Editing a nanobody against a DUF2007 domain

A binder at this site on the DUF2007 domain-containing protein from Cytophagales had to cover nonpolar side chains while accommodating the charges around them. A helix and nearby loops presented tyrosine, isoleucine and phenylalanine, bordered by an arginine and several acidic residues. None of the binders described here was made or assayed, and all structures and binding effects are predictions.

Target sequence: MKGWAPVYKTDLLYRAEIVKAVLQDNDIAAVVVDKRDSNYQIGHYEVHVAADDVLKAIKLIQDDISFE

Starting nanobody: QVQLVESGGGLVQPGGSLRLSCAASGFTFRKYVMNWVRQPPGKGLEWVSGITGKTGVKTYADSVEGRFTIIRDNDKKMVYLQMTSLKTEDTAVYYCAKDSGSSSSSGNISDALESEGQGTQVTVSS

Folding the sequences together gives this model.
Amino acid sequence: MKGWAPVYKTDLLYRAEIVKAVLQDNDIAAVVVDKRDSNYQIGHYEVHVAADDVLKAIKLIQDDISFE
Amino acid sequence: QVQLVESGGGLVQPGGSLRLSCAASGFTFRKYVMNWVRQPPGKGLEWVSGITGKTGVKTYADSVEGRFTIIRDNDKKMVYLQMTSLKTEDTAVYYCAKDSGSSSSSGNISDALESEGQGTQVTVSS
């Protein structure tokens, strides 16, 4: 959507939820967007933040989360 | 070698409480997101809760939020799951799991959440 950008992409919902929680714990508004095709259950999840927060969000994901 | 040993399960009545424990070894524990997953009878694995290593941010599946609390102790390399207001639907084998980092094209959590222990049985029954 206008003014929002994806910062994390995964096939696993639980990972998207963890990323969202970390961003929100750091006062960054975040939403999980389900990009799965409803007919075939194919696709992925994305975590979106406001455009102004993109660089902060990417750095937090990189520094604070280790899924390995 | 990664080792995860679960304990604390048992038989409880609906509305009861239990605390599960997980002892971890063989990796840099404080670095990784740690998770609880469960397998209800005749069903696949279900993610329950996770906790980040660095800042301790806790996340829960909708079905357990408000009732379960995940806790970690990095000095003792322990993860706990404090369960309250237990329901019959919570009956499952519970496993502690480290995230492997692997991708999953199928969306199956078993592709990414590695459990090495035998789990601990929680049975919620009248």
């Amino acid at each position: 959507m206008k003014g929002w950008a994806p910062v994390y992409k995964t096939d696993l919902l639980y990972r998207a939820e963890i990323v969202k929680a970390v961003l929100q714990d750091n006062d960054i508004a975040a939403v999980v967007v389900d990009k799965r095709d409803s007919n075939y259950q194919i696709g992925h999840y994305e975590v979106h933040v406001a455009a102004d927060d993109v660089l902060k969000a990417i750095k937090l994901i990189q520094d604070d989360i280790s899924f390995e | 070698q990664v080792q995860l040993v679960e304990s604390g399960g048992g038989l409880v009545q609906p509305g009861g409480s239990l605390r599960l424990s997980c002892a971890a070894s063989g990796f840099t524990f404080r670095k990784y997101v740690m998770n609880w997953v469960r397998q209800p009878p005749g069903k696949g694995l279900e993610w329950v809760s996770g906790i980040t290593g660095k800042t301790g941010v806790k996340t829960y599946a909708d079905s357990v939020e408000g009732r379960f609390t995940i806790i970690r102790d990095n000095d003792k390399k322990m993860v706990y799951l404090q369960m309250t207001s237990l329901k019959t639907e919570d009956t499952a084998v519970y496993y502690c799991a480290k995230d492997s980092g692997s991708s999953s094209s199928s969306g199956n959590i078993s592709d990414a959440l590695e459990s090495e222990g035998q789990g601990t049985q929680v049975t919620v029954s009248s």

Residues are numbered sequentially along each chain, without an antibody numbering scheme. Each mutant was compared with the reference, the best design up to that point, and an edit was carried forward only if it improved on that design.

1. Gly101Glu added an acidic side chain where the binder's backbone hydrogen-bonded to that of target Phe67. With this edit, predicted binding got far worse. The backbone bond survived, and Glu101 lay against target Phe67 and Glu68, close to the latter's negative charge. Binder Ser100 replaced Ser102 in bonding to target Arg15, and binder Ser104 left target Leu12. Repulsion and rearrangement of the loop may both have contributed.

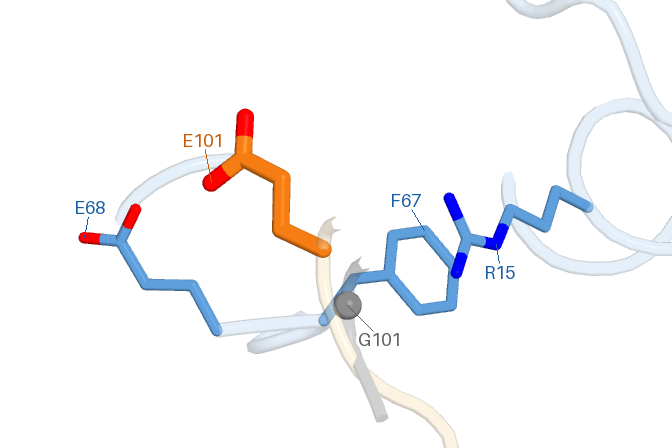
Gly101Glu is shown near target Arg15, Phe67 and Glu68, with the old residue in gray, the new side chain in orange and target residues in blue. Each close-up shows one of several predicted models, with close polar atoms joined by dashes; only those that persist from model to model count as bonds in the text.

2. Ser104Tyr enlarged a residue that rested on target Leu12. The predicted affinity trailed that of the reference. Tyr104 found no stable contact, and although binder Ser106 and Gly107 gained backbone hydrogen bonds to target Asp11, the salt bridge from binder Lys54 to target Asp64 disappeared. The ring probably could not fit where serine had sat.

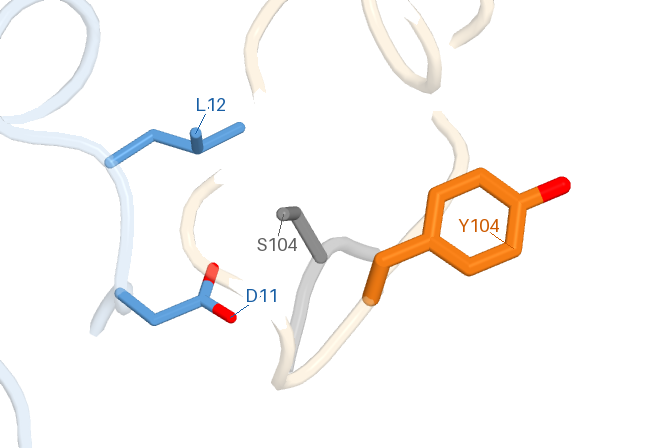
Ser104Tyr is shown with target Asp11 and Leu12.

3. Leu113Met changed a side chain lying against target Tyr14. Modelled against the target, this mutant lost affinity. Methionine still reached Tyr14, but binder Trp47 lost contact with target Ile18. Branched leucine may have supported this nonpolar patch better than the more flexible methionine.

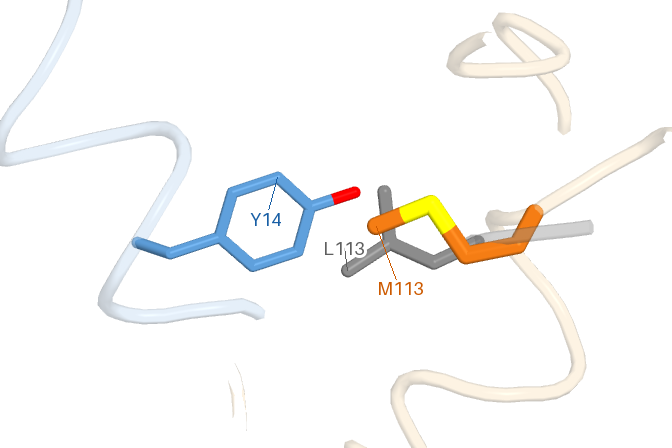
Leu113Met is shown with target Tyr14.

4. Lys31Leu removed the charge from a residue that only grazed target Ser66. Computed binding stayed about where it was. Leucine was equally peripheral, which probably explains the indifference, although binder Lys54 no longer nestled against target Asp64. The reference kept Lys31.

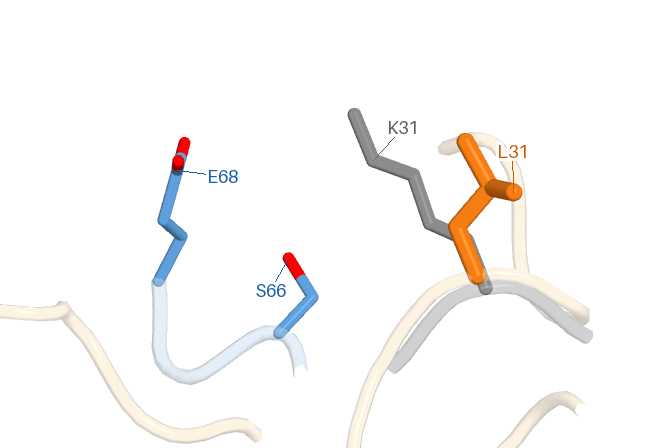
Lys31Leu is shown with target Ser66 and Glu68.

5. Val57Trp placed a large ring where valine met Ala21, Val22 and Asp25 on the target helix. In its presence, modelled binding appeared greatly diminished. The mutant could not be placed reliably on the target, so its contacts were unknown. The space against the helix was probably too shallow for tryptophan.

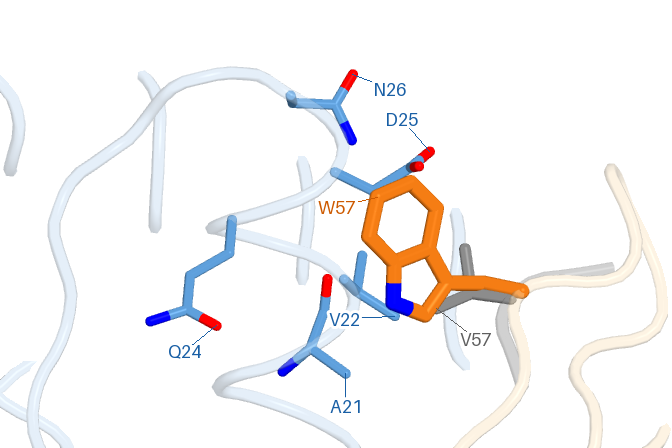
The Val57Trp mutant is laid onto the reference pose beside target Ala21, Val22 and Asp25.

6. Asn108Gln lengthened an amide side chain at the very edge of contact with target Leu12. When it came to predicted binding, little changed. Glutamine was just as marginal, and its extra methylene apparently offered nothing useful, so Asn108 stayed.

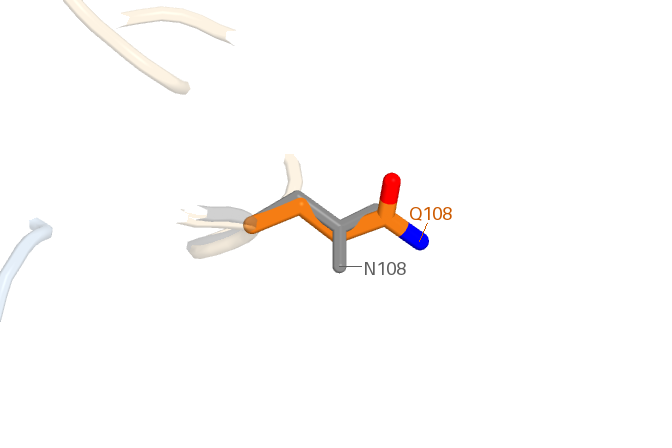
Asn108Gln is shown with no target residue close enough to draw.

7. Val33Phe altered a residue that touched target Phe67 and shared a backbone hydrogen bond with target Ser66. The computed affinity fell far short of the reference. Phe33 contacted target Ile18, Ile65 and Phe67, but the backbone bond was lost, binder Trp47 left target Ile18, and binder Thr59 left target Glu17. The ring seemed to make room for itself at the expense of the surrounding fit.

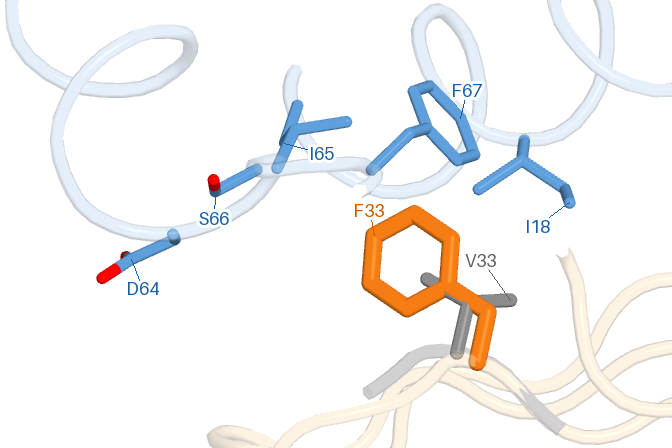
Val33Phe is shown with target Ile18, Ile65, Ser66 and Phe67.

8. Lys54Ala truncated a side chain that lay against target Asp64 and formed a salt bridge with it. The mutant showed essentially no change in predicted affinity and was not adopted. Alanine scarcely reached Asp64, suggesting that the ion pair contributed little, as is common where water competes for both charges.

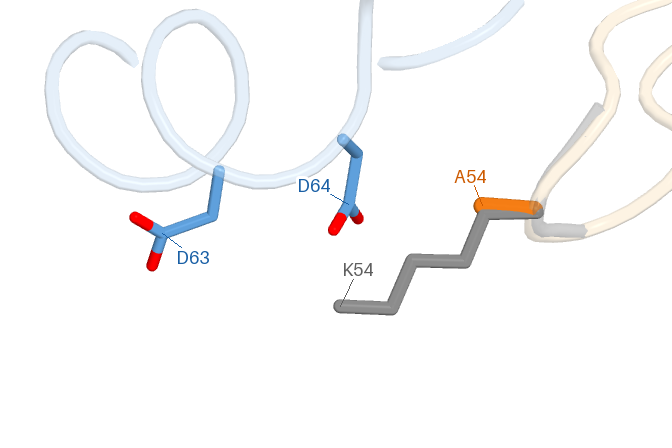
Lys54Ala is shown with target Asp63 and Asp64.

9. Asp99Gln neutralized a residue that formed a salt bridge with target Arg15, hydrogen-bonded to target Tyr14, and sat against both that tyrosine and target Phe67. Predicted binding went down sharply. No dependable binding geometry emerged. A short, negatively charged side chain was probably needed to satisfy the arginine and tyrosine together.

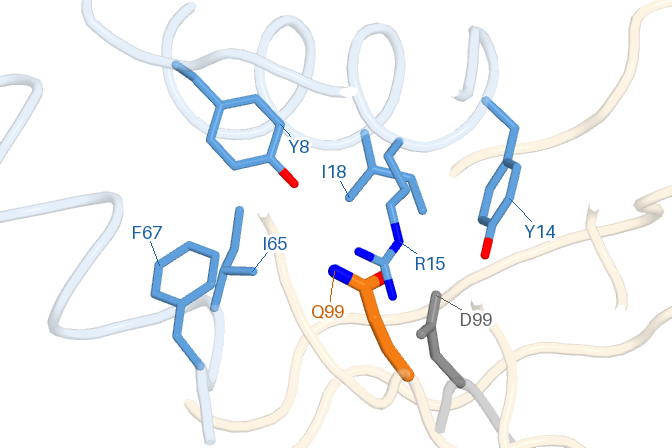
Asp99Gln is shown with target residues including Tyr14, Arg15 and Phe67.

10. Asn108Ser shortened the residue that brushed target Leu12. With serine present, computed binding appeared diminished. Ser108 made the same faint contact, so the interface offered no clear explanation.

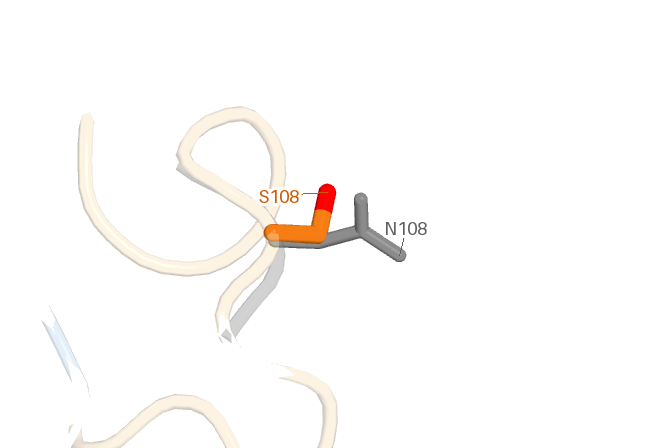
Asn108Ser is shown with no target residue within drawing distance.

11. Val33Tyr put a phenol in place of the valine that touched target Phe67 and paired with the backbone of target Ser66. For this edit, predicted binding got worse. Tyr33 lay against target Ile18 and Phe67 and hydrogen-bonded to the backbone of target Asp64 and Ser66. However, the original backbone pairing vanished, as did the contacts of binder Trp47 with target Ile18 and binder Lys54 with target Asp64. The new bonds may explain why tyrosine cost less than phenylalanine, but both rings seemed too bulky.

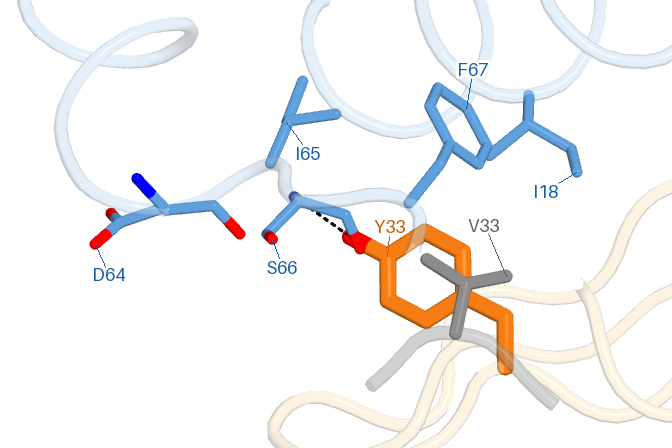
Val33Tyr is shown with target Ile18, Asp64, Ser66 and Phe67.

12. Gly107Tyr added a ring at a loop position that skimmed target Asp11 and Leu12. The expected affinity trailed that of the reference by a wide margin. The bound arrangement was uncertain. Tyrosine may have crowded the target, or the loop may have needed a backbone shape that glycine adopts more easily.

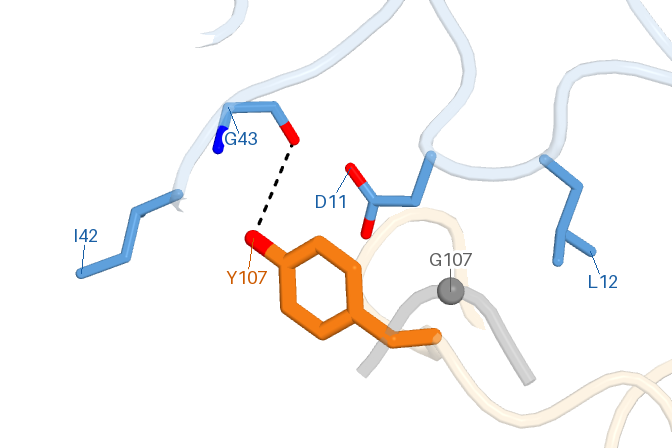
The Gly107Tyr mutant is laid onto the reference pose near target Asp11, Leu12, Ile42 and Gly43.

13. Tyr32Arg replaced a ring that rested on target Glu68. Modelled against the target, the mutant gained affinity and became the reference. Arg32 preserved the contact and added a hydrogen bond to the backbone of Glu68. That bond was a plausible source of the gain; although the charges were opposite, no salt bridge was seen.

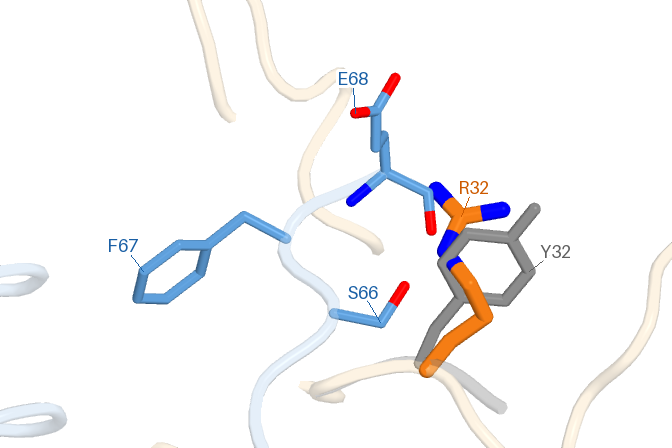
Tyr32Arg is shown with target Ser66, Phe67 and Glu68.

14. Ala112Phe, made with Arg32 in place, enlarged a residue lying just within reach of target Leu12, Tyr14 and Arg15. Computed binding dropped steeply. No trustworthy placement was found. Alanine's light contacts probably reflected a narrow gap that could not hold a phenyl ring.

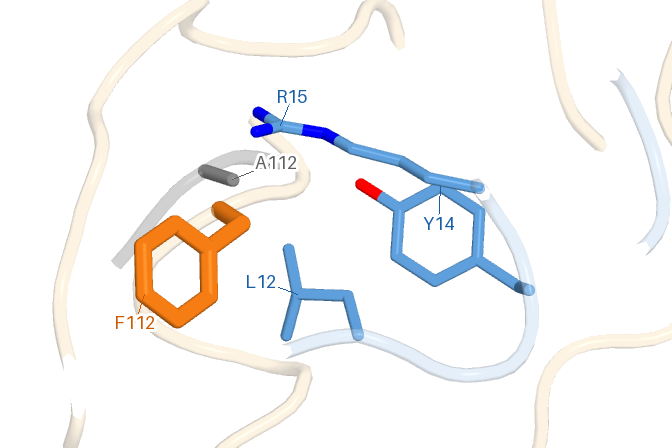
Ala112Phe is shown with target Leu12, Tyr14 and Arg15.

15. Arg32Glu reversed the charge of the residue that lay along target Glu68 and bonded to its backbone. In the presence of this edit, predicted binding appeared enhanced, and the mutant became the reference. Glu32 kept the bond to the Glu68 backbone and added one to target Ser66, despite sitting near a like charge. Binder Gly101 lost its backbone bond to target Phe67. Because arginine and glutamate both improved on tyrosine, hydrogen bonding probably mattered more here than the sign of the charge.

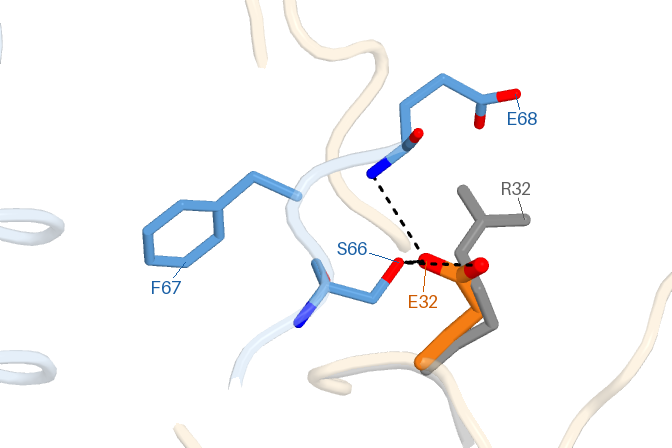
Arg32Glu is shown with target Ser66, Phe67 and Glu68.

16. Asp99Pro, made with Glu32 in place, removed the side chain that bonded to target Tyr14 and Arg15 and touched target Phe67. Modelled binding got much worse. The complex had no well-defined arrangement. Proline could supply neither polar interaction and may also have distorted the backbone.

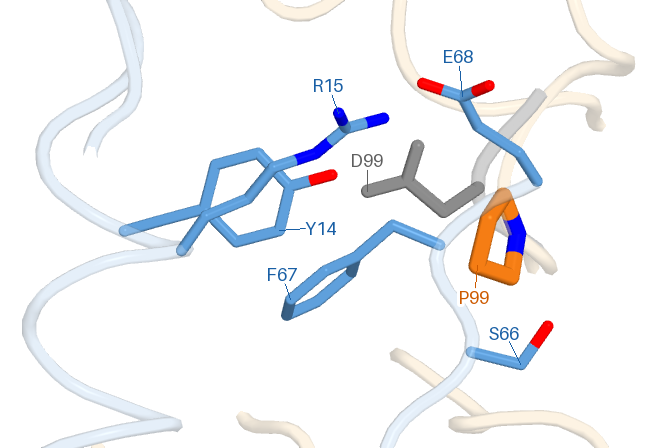
Asp99Pro is shown with target residues including Tyr14, Arg15 and Phe67.

17. Ser104Tyr was tried in the Glu32 reference, where serine both touched target Leu12 and made a backbone hydrogen bond to target Asp11. The predicted affinity lagged far behind that of the reference. Tyr104 again held no lasting contact, although the backbone bond between binder Gly101 and target Phe67 returned. The penalty may have been greater than before because serine now had more to lose.

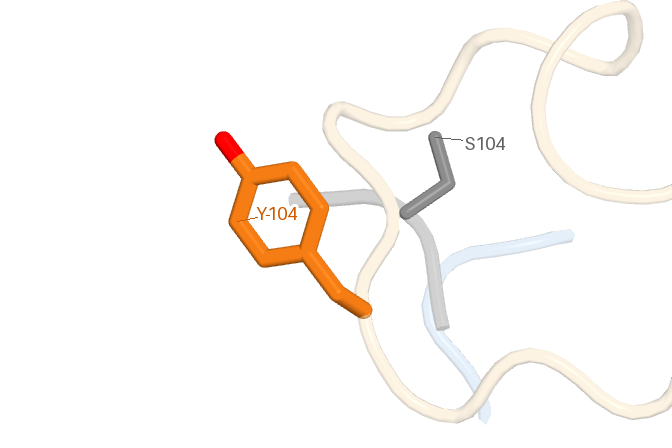
Ser104Tyr is shown with the reference binder laid onto the mutant's pose and no target residue close enough to draw.

18. Asp99Tyr substituted a phenol for the acid that paired with target Arg15, hydrogen-bonded to target Tyr14 and met target Phe67. The mutant showed a large loss in computed affinity. Its position on the target could not be established. Glutamine, proline and tyrosine differ widely in shape, so their shared lack of a carboxylate was the simplest explanation.

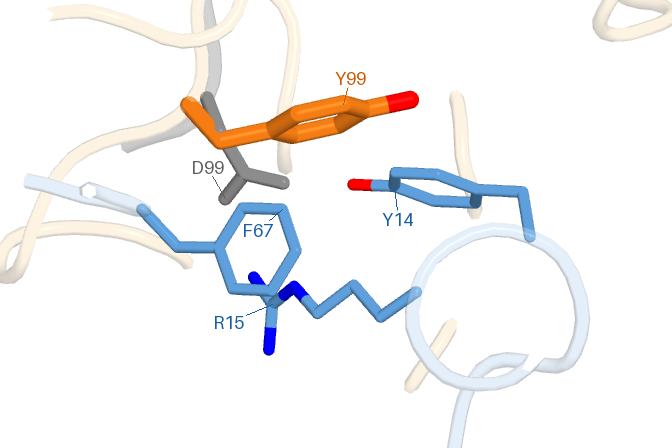
The Asp99Tyr mutant is laid onto the reference pose beside target Tyr14, Arg15 and Phe67.

The best design was mutant 15, which differed from the start only by Tyr32Glu, reached by way of arginine. It was predicted to bind far better than the starting nanobody, with moderate confidence in the modelled interface.

Final sequence: QVQLVESGGGLVQPGGSLRLSCAASGFTFRKEVMNWVRQPPGKGLEWVSGITGKTGVKTYADSVEGRFTIIRDNDKKMVYLQMTSLKTEDTAVYYCAKDSGSSSSSGNISDALESEGQGTQVTVSS

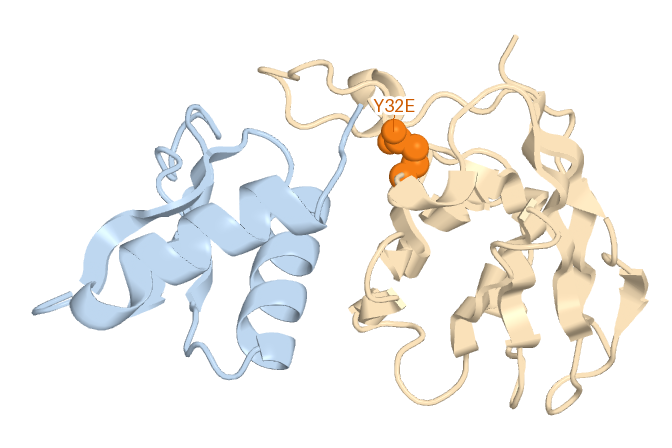
The final complex is shown with the target in pale blue, the binder in pale orange and the Tyr32Glu side chain as orange spheres.

The predictions favored an interface built around binder Asp99, whose carboxylate engaged target Tyr14 and Arg15. Around it, binder Trp47, Ile109 and Leu113 covered target Tyr14, while binder Val57 and Thr59 followed the helix, although Trp47, Thr59 and Ile109 were never edited. At binder position 32, a flexible side chain able to hydrogen-bond to the target's C-terminal loop was preferred, with glutamate the best of those tried. Elsewhere on the binder, the predictions favored compact valines at 33 and 57, leucine over methionine at 113, an amide over serine at 108, and the small residues Gly101, Ser104, Gly107 and Ala112. Lys31 and Lys54 each tolerated the replacement tried. The changes to avoid were removing the acid at 99, adding one at 101, and putting aromatic rings where small side chains already fitted.